# Design review: an antibody Fv against an archaeal ACT domain-containing protein

The target is an ACT domain-containing protein from Candidatus Bathyarchaeota archaeon.

Target sequence: MENEVVVIAVGKDKPGLVAGVTTMISKLKGNIEEMDQVVLRDVFVMSLLIKFLDSENLREPEELKEALISQGEKIGLKVHIYPLKDL

Starting Fv, numbered sequentially along each chain: VH: QVQLVQSGAEVKKPGASVKVSCKASGYTFTDYDINWMRQAPGQGLEWMGWIFPKYGIPTYADKFQGRVTFTLDTSISTAYMELSRLRSDDTAVYYCARDIYDPDRPAVTLDIWGQGTLVTVSS VL: DVVMTQSPLSLPVTLGQPASISCRSSQSSSQNRNDRAIHWYLQKPGQSPQLLIYLESYRFSGVPDRFSGSGSGTDFTLKISRVEAEDVGVYYCMQALQAPFTFGQGTKLEIK

Backbone model:
Amino acid sequence: MENEVVVIAVGKDKPGLVAGVTTMISKLKGNIEEMDQVVLRDVFVMSLLIKFLDSENLREPEELKEALISQGEKIGLKVHIYPLKDL
Amino acid sequence: QVQLVQSGAEVKKPGASVKVSCKASGYTFTDYDINWMRQAPGQGLEWMGWIFPKYGIPTYADKFQGRVTFTLDTSISTAYMELSRLRSDDTAVYYCARDIYDPDRPAVTLDIWGQGTLVTVSS
Amino acid sequence: DVVMTQSPLSLPVTLGQPASISCRSSQSSSQNRNDRAIHWYLQKPGQSPQLLIYLESYRFSGVPDRFSGSGSGTDFTLKISRVEAEDVGVYYCMQALQAPFTFGQGTKLEIK
Repeated sequence: MENEVVVIAVGKDKPGLVAGVTTMISKLKGNIEEMDQVVLRDVFVMSLLIKFLDSENLREPEELKEALISQGEKIGLKVHIYPLKDL
Repeated sequence: QVQLVQSGAEVKKPGASVKVSCKASGYTFTDYDINWMRQAPGQGLEWMGWIFPKYGIPTYADKFQGRVTFTLDTSISTAYMELSRLRSDDTAVYYCARDIYDPDRPAVTLDIWGQGTLVTVSS
Repeated sequence: DVVMTQSPLSLPVTLGQPASISCRSSQSSSQNRNDRAIHWYLQKPGQSPQLLIYLESYRFSGVPDRFSGSGSGTDFTLKISRVEAEDVGVYYCMQALQAPFTFGQGTKLEIK
């Protein structure tokens, strides 16, 4: 299944955010293909290209989106998800 | 008092399997992930993977994929690591460790470690 | 996989003198300074590892202030301002930026 998404995570900068984002994605069985981040004044902005493996992912696409948003909020990030096929 | 207590040492032959237990106490078991590491005699530490109880899916480092299984029994606050098709180079002390949750500094941070379980693989 | 390279691997130190341990990451970093996910552990003889420093420079609860961590780019340093007998053991750095998490080879600190 083609489960490639672009993820944008944005929030107030604080220690450990890159590690927090990569960890939440790995826990949801996402493979990070590409990533980059920038801090603009005190705003953290991170972009990722993620591929989810079909055989390891037992969740529906909307449940995965909700999980990413929820985990992002726990660490102070607003998460925006764009399926690559829709761009 | 927060602690992780592991099962005792084991001696195995090549080709066998071993299952190491890791019992948690002093905290809410399902609130924190368990990571597994090993350390061959006289060598450094090697991360084997984790198990994330909220979503029920373990993650394995590539070199152990296909040979290792992580499971949980939440009714007794216990995590398990099973390693199959043992080889002599699997001789090591195996550790479980808790990932402390800190949303203000969100990185995997192993604050509490079990005492270690020596697994010896010899013919 | 990210390789963490420690130096020195053996560190004999006179009691009361400072000690410094280096750790280099094979992954080039363009991340902001707030996200250097490098942790330091001490494994005392016959014991499990214990957390000293997390996220490059934060001391874990109960760790004496003679321990400090710092870094720049891919180079990270653990410093002990005055070595005490209880500091004997093997020190490991660990990268926690991205799985698979990896440890340095260890630095054995001994009192000479």

Every structure and outcome here is a computed prediction, not a laboratory measurement.

## The CDR-H3 loop and its neighbors

Round 1 swaps heavy-chain threonine 59 to aspartate and proline 106 to glutamine. The modeled complex suggests that the pair loosens binding compared with the starting design, which remains the current lead. Asp59 gains a salt bridge to target Lys29. Gln106 reaches target Lys14 but gives up proline's packing and backbone hydrogen bond with target Gly20, and the light chain loses some packing on target Pro15 and Val18. The new charge pair apparently cannot offset the wider disturbance.

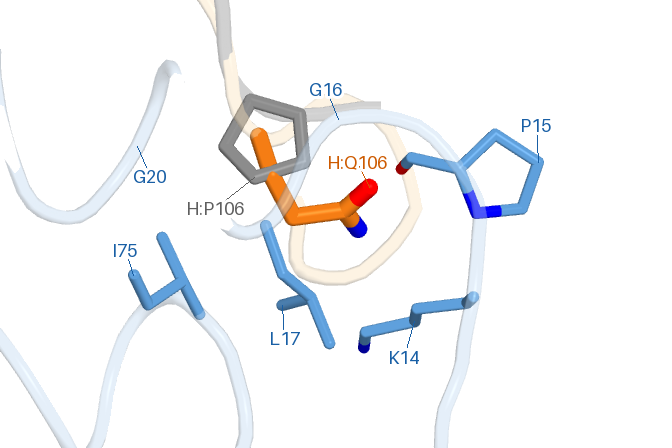
Heavy-chain proline 106 to glutamine near target Lys14, Gly16, Leu17, Gly20 and Ile75, with the old side chain gray, the new one orange and target residues blue. Dashes in these pictures mark polar contacts in a single prediction; the discussion ignores those that don't recur across predictions.

Round 2 swaps heavy-chain threonine 59 to serine and light-chain aspartate 35 to serine. The predicted binding call is essentially no change, and neither is kept. Position 59 stays in marginal contact. Ser35 still rests against target Val18 but lacks aspartate's hydrogen bonds to the target backbone at Gly16, Leu17 and Val18. The contacts do not explain why this costs so little.

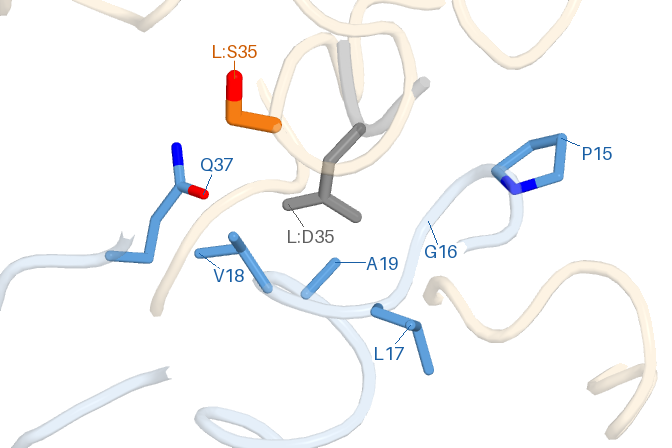
Light-chain aspartate 35 to serine, with target Pro15 through Ala19 and Gln37.

If the binder is given heavy-chain phenylalanine 52 to glutamate and proline 103 to histidine, as in round 3, it is expected to bind about the same, so the lead stands. Glu52 loses the ring's packing on target Lys27. His103 adds hydrogen bonds with target Lys14 and Lys74 and packs against Ile75, while heavy-chain Tyr101 picks up target Gly20 and Thr23. Gains and losses may be canceling.

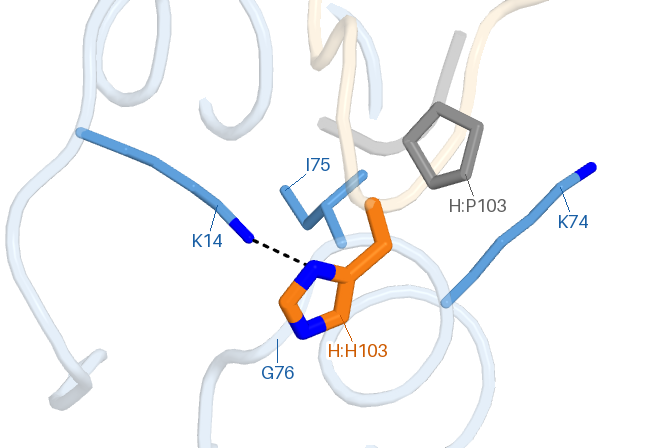
Heavy-chain proline 103 to histidine, with target Lys14, Lys74, Ile75 and Gly76.

Round 4 swaps heavy-chain tyrosine 101 to glycine and light-chain serine 30 to leucine. Relative to the current lead, they make the predicted interaction stronger, and both carry forward. Position 101 only grazes target Lys74 before and after. Ser30 skims target Asp36 and Gln37, whereas Leu30 packs against target Met35, a natural hydrophobic partner. Light-chain Arg33 also gains a salt bridge to target Asp13 and packing on Phe44. A better-seated CDR-L1 is a plausible cause, though neither swap is isolated.

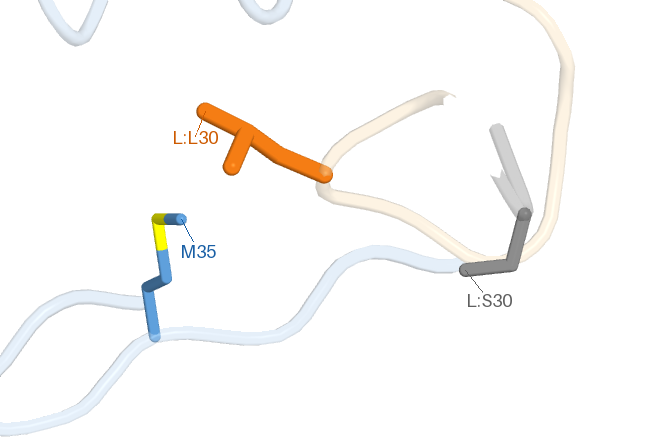
Light-chain serine 30 to leucine beside target Met35, with the old binder laid onto the new pose.

Round 5 swaps heavy-chain glycine 101 to threonine and arginine 105 to proline. The modeled complex suggests much looser binding, and both are dropped. Position 101 trades a faint contact with target Lys74 for one with Ile75, and position 105 has no stable partner either way. Both swaps restrict the backbone, so an altered loop shape may explain what the contacts do not.

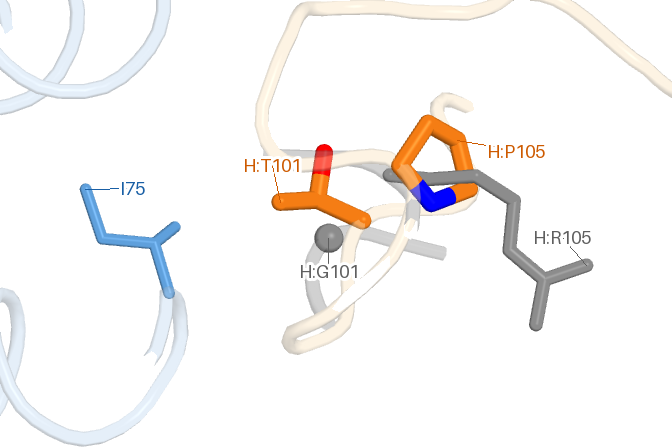
Heavy-chain glycine 101 to threonine and arginine 105 to proline, with target Ile75.

## The light-chain contacts and the target's Lys74 patch

Round 6 swaps light-chain tyrosine 58 to asparagine and leucine 97 to valine. The computed binding call is no real change, leaving the lead in place. Asn58 loses the ring's contact with target Pro15, and Val97, like leucine, just brushes target Ala19 and Thr22. Light-chain Arg33 also leaves target Phe44. Neither lost contact appears essential.

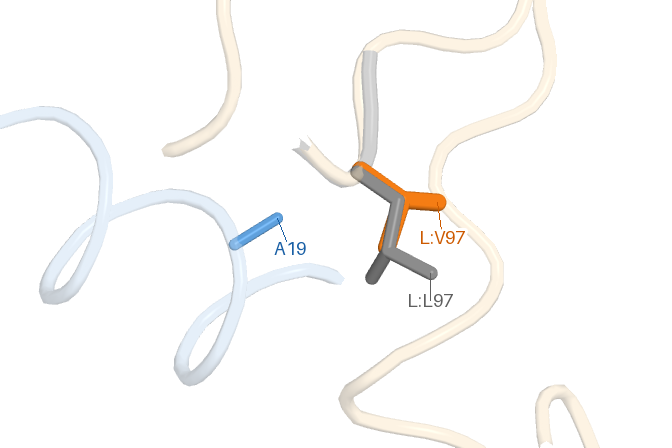
Light-chain leucine 97 to valine, beside target Ala19.

Given heavy-chain aspartate 102 to tyrosine and light-chain tyrosine 58 to isoleucine in round 7, the binder is expected to bind far worse, and the pair is set aside. Tyr102 packs against target Lys74, which aspartate only skims, and Ile58 loses target Pro15. Since round 6 tolerates that loss, suspicion falls on position 102, where a bulky ring replaces a negative charge near a lysine.

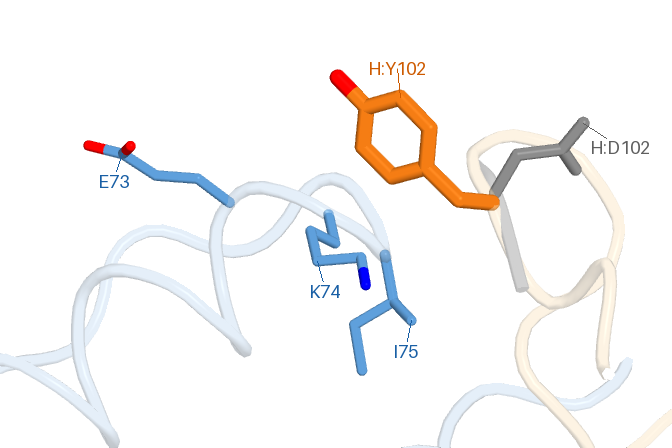
Heavy-chain aspartate 102 to tyrosine, with target Glu73, Lys74 and Ile75.

Round 8 swaps light-chain asparagine 32 to proline and aspartate 35 to asparagine. Relative to the current lead, they make the modeled interaction weaker and are not kept. Pro32 loses a slight contact with target Gln37. Asp35 packs against target Gly16 and Val18 and hydrogen bonds to the backbone of Leu17 and Ala19, while Asn35 merely grazes Gly16. A carboxylate suits the exposed amides at the start of a helix. Serine is tolerated here in round 2, however, so the rigid proline may share the blame.

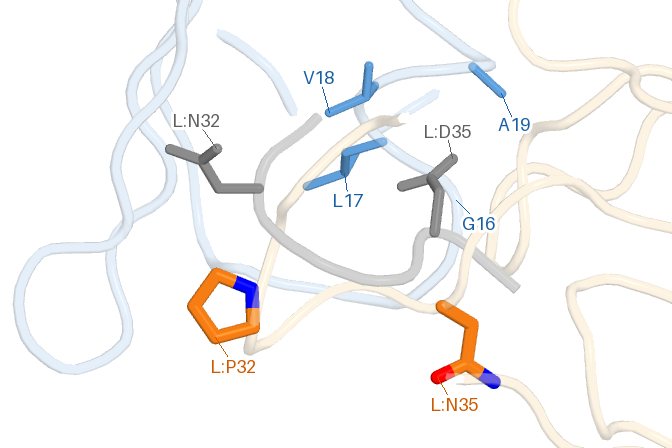
Light-chain aspartate 35 to asparagine and asparagine 32 to proline, with target Gly16 through Ala19.

Round 9 swaps heavy-chain tyrosine 32 to glycine and light-chain tyrosine 58 to threonine. The modeled complex suggests roughly unchanged binding, and the lead stays. A faint contact with target Lys74 and the packing on Pro15 disappear with the rings. Heavy-chain Asp102 gains a backbone hydrogen bond with target Lys74, and heavy-chain Pro106 reaches target Lys14, which may compensate.

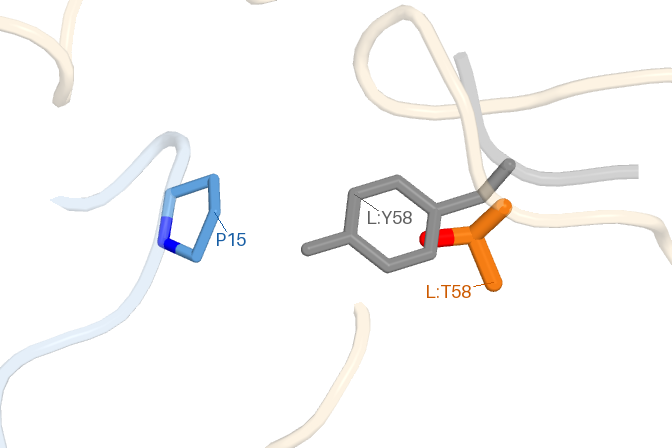
Light-chain tyrosine 58 to threonine, beside target Pro15.

Round 10 swaps heavy-chain proline 103 to tryptophan and light-chain arginine 36 to tryptophan. The predicted binding call is a loss, so both are discarded. Trp103 retains proline's contacts with target Lys14 and Gly76 and adds a backbone hydrogen bond with Lys74, but no longer packs against Ile75. Position 36 remains without a partner, and light-chain Leu55 slips off target Pro15. The large rings may disturb the fit of nearby residues.

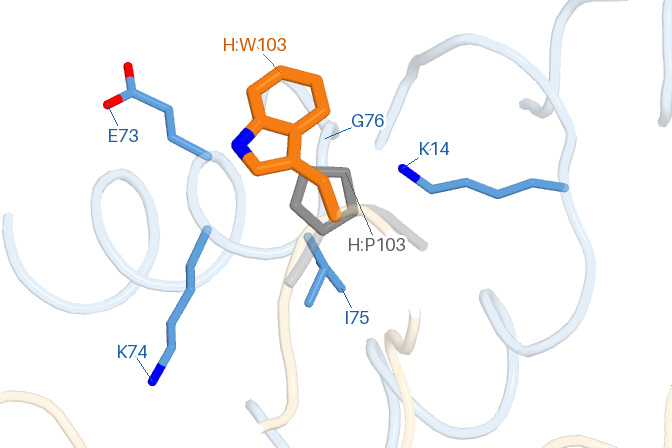
Heavy-chain proline 103 to tryptophan, with target Lys14 and Glu73 through Gly76.

## CDR-H2, CDR-L2 and the positions behind the contacts

If the binder is given heavy-chain proline 53 to threonine and isoleucine 100 to valine, as in round 11, it is expected to bind far better, and this design becomes the current lead. Neither new residue holds a contact with the target, and the old Ile100 only brushes target Lys74. Heavy-chain Pro103 gains packing on that lysine, which hardly explains so large an effect. Releasing a proline in CDR-H2 or trimming a side chain in CDR-H3 may let the loops settle more favorably.

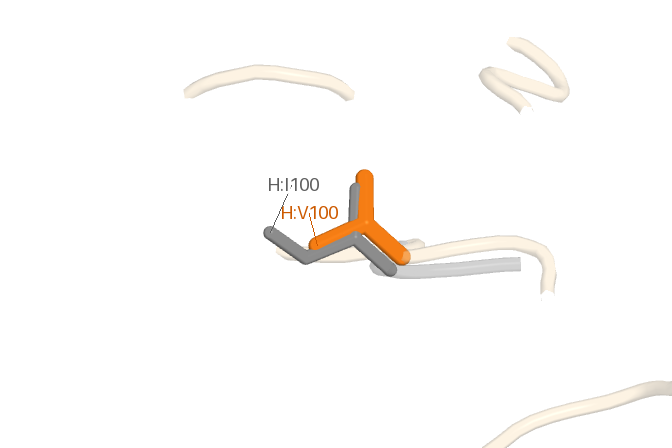
Heavy-chain isoleucine 100 to valine, with no target residue close enough to be drawn.

Round 12 swaps heavy-chain phenylalanine 52 to glutamate and light-chain leucine 55 to glutamine. Relative to the current lead, they make the predicted interaction much weaker and are dropped. Phe52 packs against target Lys27, Leu28 and Gln71, and Leu55 against target Pro15, but their polar replacements make only glancing contact. Heavy-chain hydrogen bonds to target Lys29 and Lys14 vanish, although heavy-chain Asp33 and Asp99 gain salt bridges to target Lys74 and Lys27, respectively. Glu52 is tolerated in round 3, so the difference may lie in the accompanying swap or in the ring's broader role in this lead.

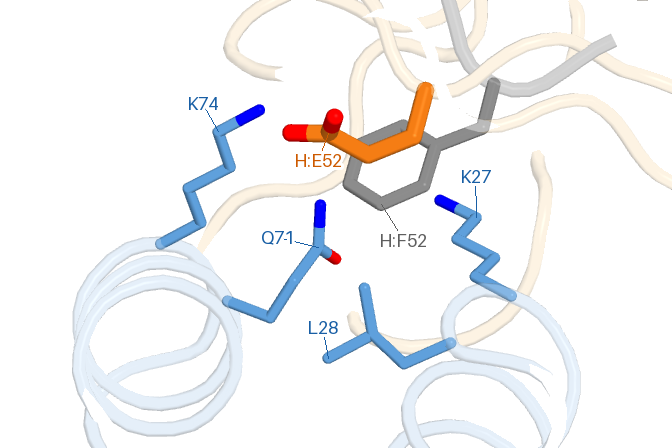
Heavy-chain phenylalanine 52 to glutamate, with target Lys27, Leu28, Gln71 and Lys74.

Round 13 swaps heavy-chain valine 100 to leucine and light-chain arginine 36 to glycine. The modeled complex suggests far looser binding, so the lead holds. Position 100 stays off the target, and Gly36 loses only a slight touch on target Pro15. Elsewhere, some new packing appears, but heavy-chain Trp50 loses target Thr23, Thr59 its hydrogen bond to target Lys29, and Pro103 its packing on target Lys74. This points to an indirect effect on loop placement.

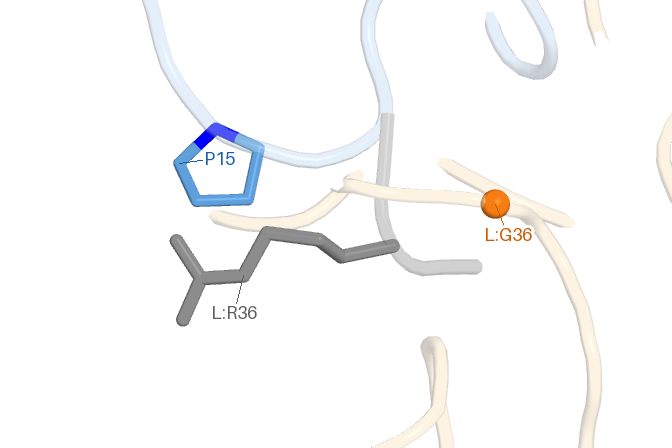
Light-chain arginine 36 to glycine, beside target Pro15.

Round 14 swaps heavy-chain valine 108 to alanine and light-chain leucine 55 to glycine. The computed binding call is a large loss, and neither carries forward. In the lead, Val108 lightly touches target Thr23 and Leu55 rests on target Pro15. The variant cannot be placed reliably on the target, so lost hydrophobic support is only a possible explanation.

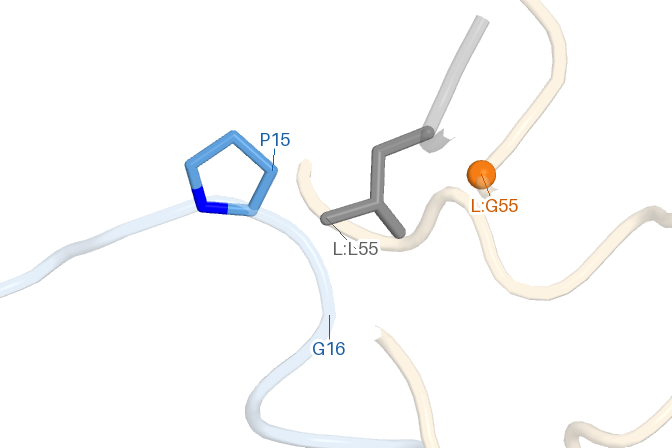
Light-chain leucine 55 to glycine, with target Pro15 and Gly16.

Given heavy-chain tyrosine 32 to histidine and light-chain tyrosine 58 to lysine in round 15, the binder is predicted to bind much as before, and the lead is unchanged. His32 keeps tyrosine's marginal contact with target Lys74, while Lys58 only skims target Pro15. Close packing from light-chain position 58 again looks dispensable.

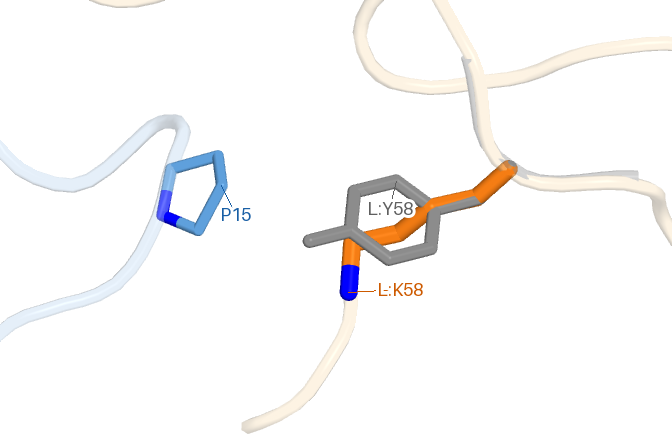
Light-chain tyrosine 58 to lysine, beside target Pro15.

## CDR-H2 and CDR-L3 along the target's helices

Round 16 swaps heavy-chain phenylalanine 52 to asparagine and light-chain leucine 97 to arginine. Relative to the current lead, they make the modeled interaction much weaker and are rejected. Asn52 loses target Leu28 and scarcely reaches Lys27 and Gln71. Arg97 packs more closely on target Ala19, but light-chain Asp35 loses its hold on target Gly16, and heavy-chain Thr59 its bond to target Lys29. New contacts, including a salt bridge from heavy-chain Asp99 to target Lys27, seem unable to compensate.

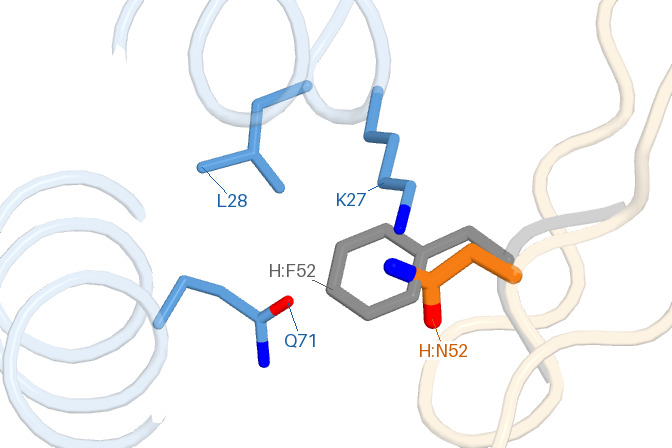
Heavy-chain phenylalanine 52 to asparagine, with target Lys27, Leu28 and Gln71.

Round 17 swaps heavy-chain phenylalanine 52 to tryptophan and tyrosine 55 to phenylalanine. The modeled complex suggests much looser binding, and the lead stays. Trp52 keeps phenylalanine's contacts and extends to target Ala67. Phe55 loses tyrosine's packing on target Leu58 and Ala67, and heavy-chain Thr59 again loses its hydrogen bond. The larger ring may crowd out its neighbor, or the missing hydroxyl may matter.

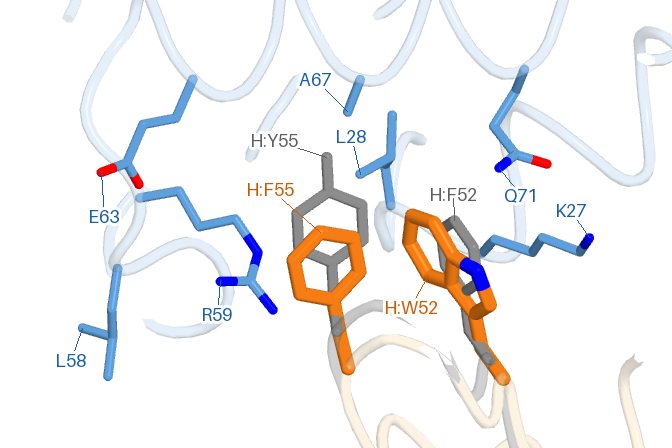
Heavy-chain phenylalanine 52 to tryptophan and tyrosine 55 to phenylalanine, with target residues including Lys27, Leu28, Leu58, Ala67 and Gln71.

Round 18 swaps heavy-chain threonine 109 to isoleucine and light-chain alanine 99 to proline. The predicted binding call is a large loss, and neither is kept. Neither original residue has a stable target contact, and of the replacements only Pro99 grazes target Ser26. Heavy-chain Pro103 loses target Ile75 and Gly76, while heavy-chain Asp99 again pairs with target Lys27. A shift in CDR-H3 is a plausible cause.

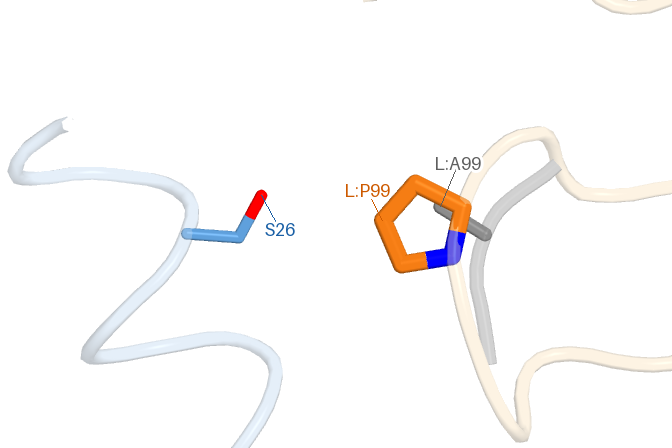
Light-chain alanine 99 to proline, beside target Ser26.

## The whole interface

The best design is the round 11 lead, predicted to bind far better than the start. It carries heavy-chain proline 53 to threonine, isoleucine 100 to valine and tyrosine 101 to glycine, plus light-chain serine 30 to leucine.

Final sequence: VH: QVQLVQSGAEVKKPGASVKVSCKASGYTFTDYDINWMRQAPGQGLEWMGWIFTKYGIPTYADKFQGRVTFTLDTSISTAYMELSRLRSDDTAVYYCARDVGDPDRPAVTLDIWGQGTLVTVSS VL: DVVMTQSPLSLPVTLGQPASISCRSSQSSLQNRNDRAIHWYLQKPGQSPQLLIYLESYRFSGVPDRFSGSGSGTDFTLKISRVEAEDVGVYYCMQALQAPFTFGQGTKLEIK

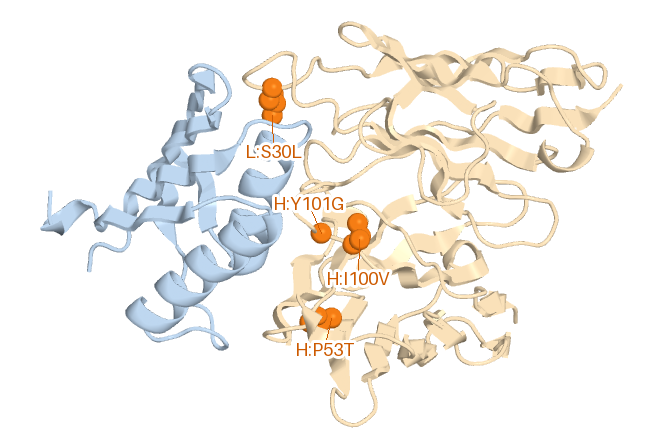
The final complex, with the target pale blue, the binder pale orange and side chains that differ from the start as orange spheres.

The predictions favor an aromatic CDR-H2 face. Heavy-chain Trp50 covers target Thr23, Ser26 and Lys27, Phe52 covers target Lys27, Leu28 and Gln71, and Tyr55 covers target Leu58 and Ala67. Around them, heavy-chain Asp33 pairs with target Lys27, while heavy-chain Ile57, Pro58 and Thr59 hold target Lys29.

In CDR-H3, they favor compact residues, with Pro103 and Pro106 against the target's Lys14 to Leu17 and Lys74 to Gly76 stretches, backed by Val100 and Gly101. The preferred light chain places acidic Asp35 at the start of the target's Leu17 helix and hydrophobic Leu55 on target Pro15. Heavy-chain Thr53 and light-chain Leu30 are worth retaining, though neither is a main contact in the final complex. Light-chain position 58 and heavy-chain position 32 look the most forgiving.

Because all swaps come in pairs, these assignments are inferences. On that basis, the predictions favor avoiding bulky rings at heavy-chain 102 and 103, new loop prolines, changes to the heavy-chain Phe52 and Tyr55 pair, and loss of light-chain Leu55. They also favor preserving existing packing over trading it for new salt bridges.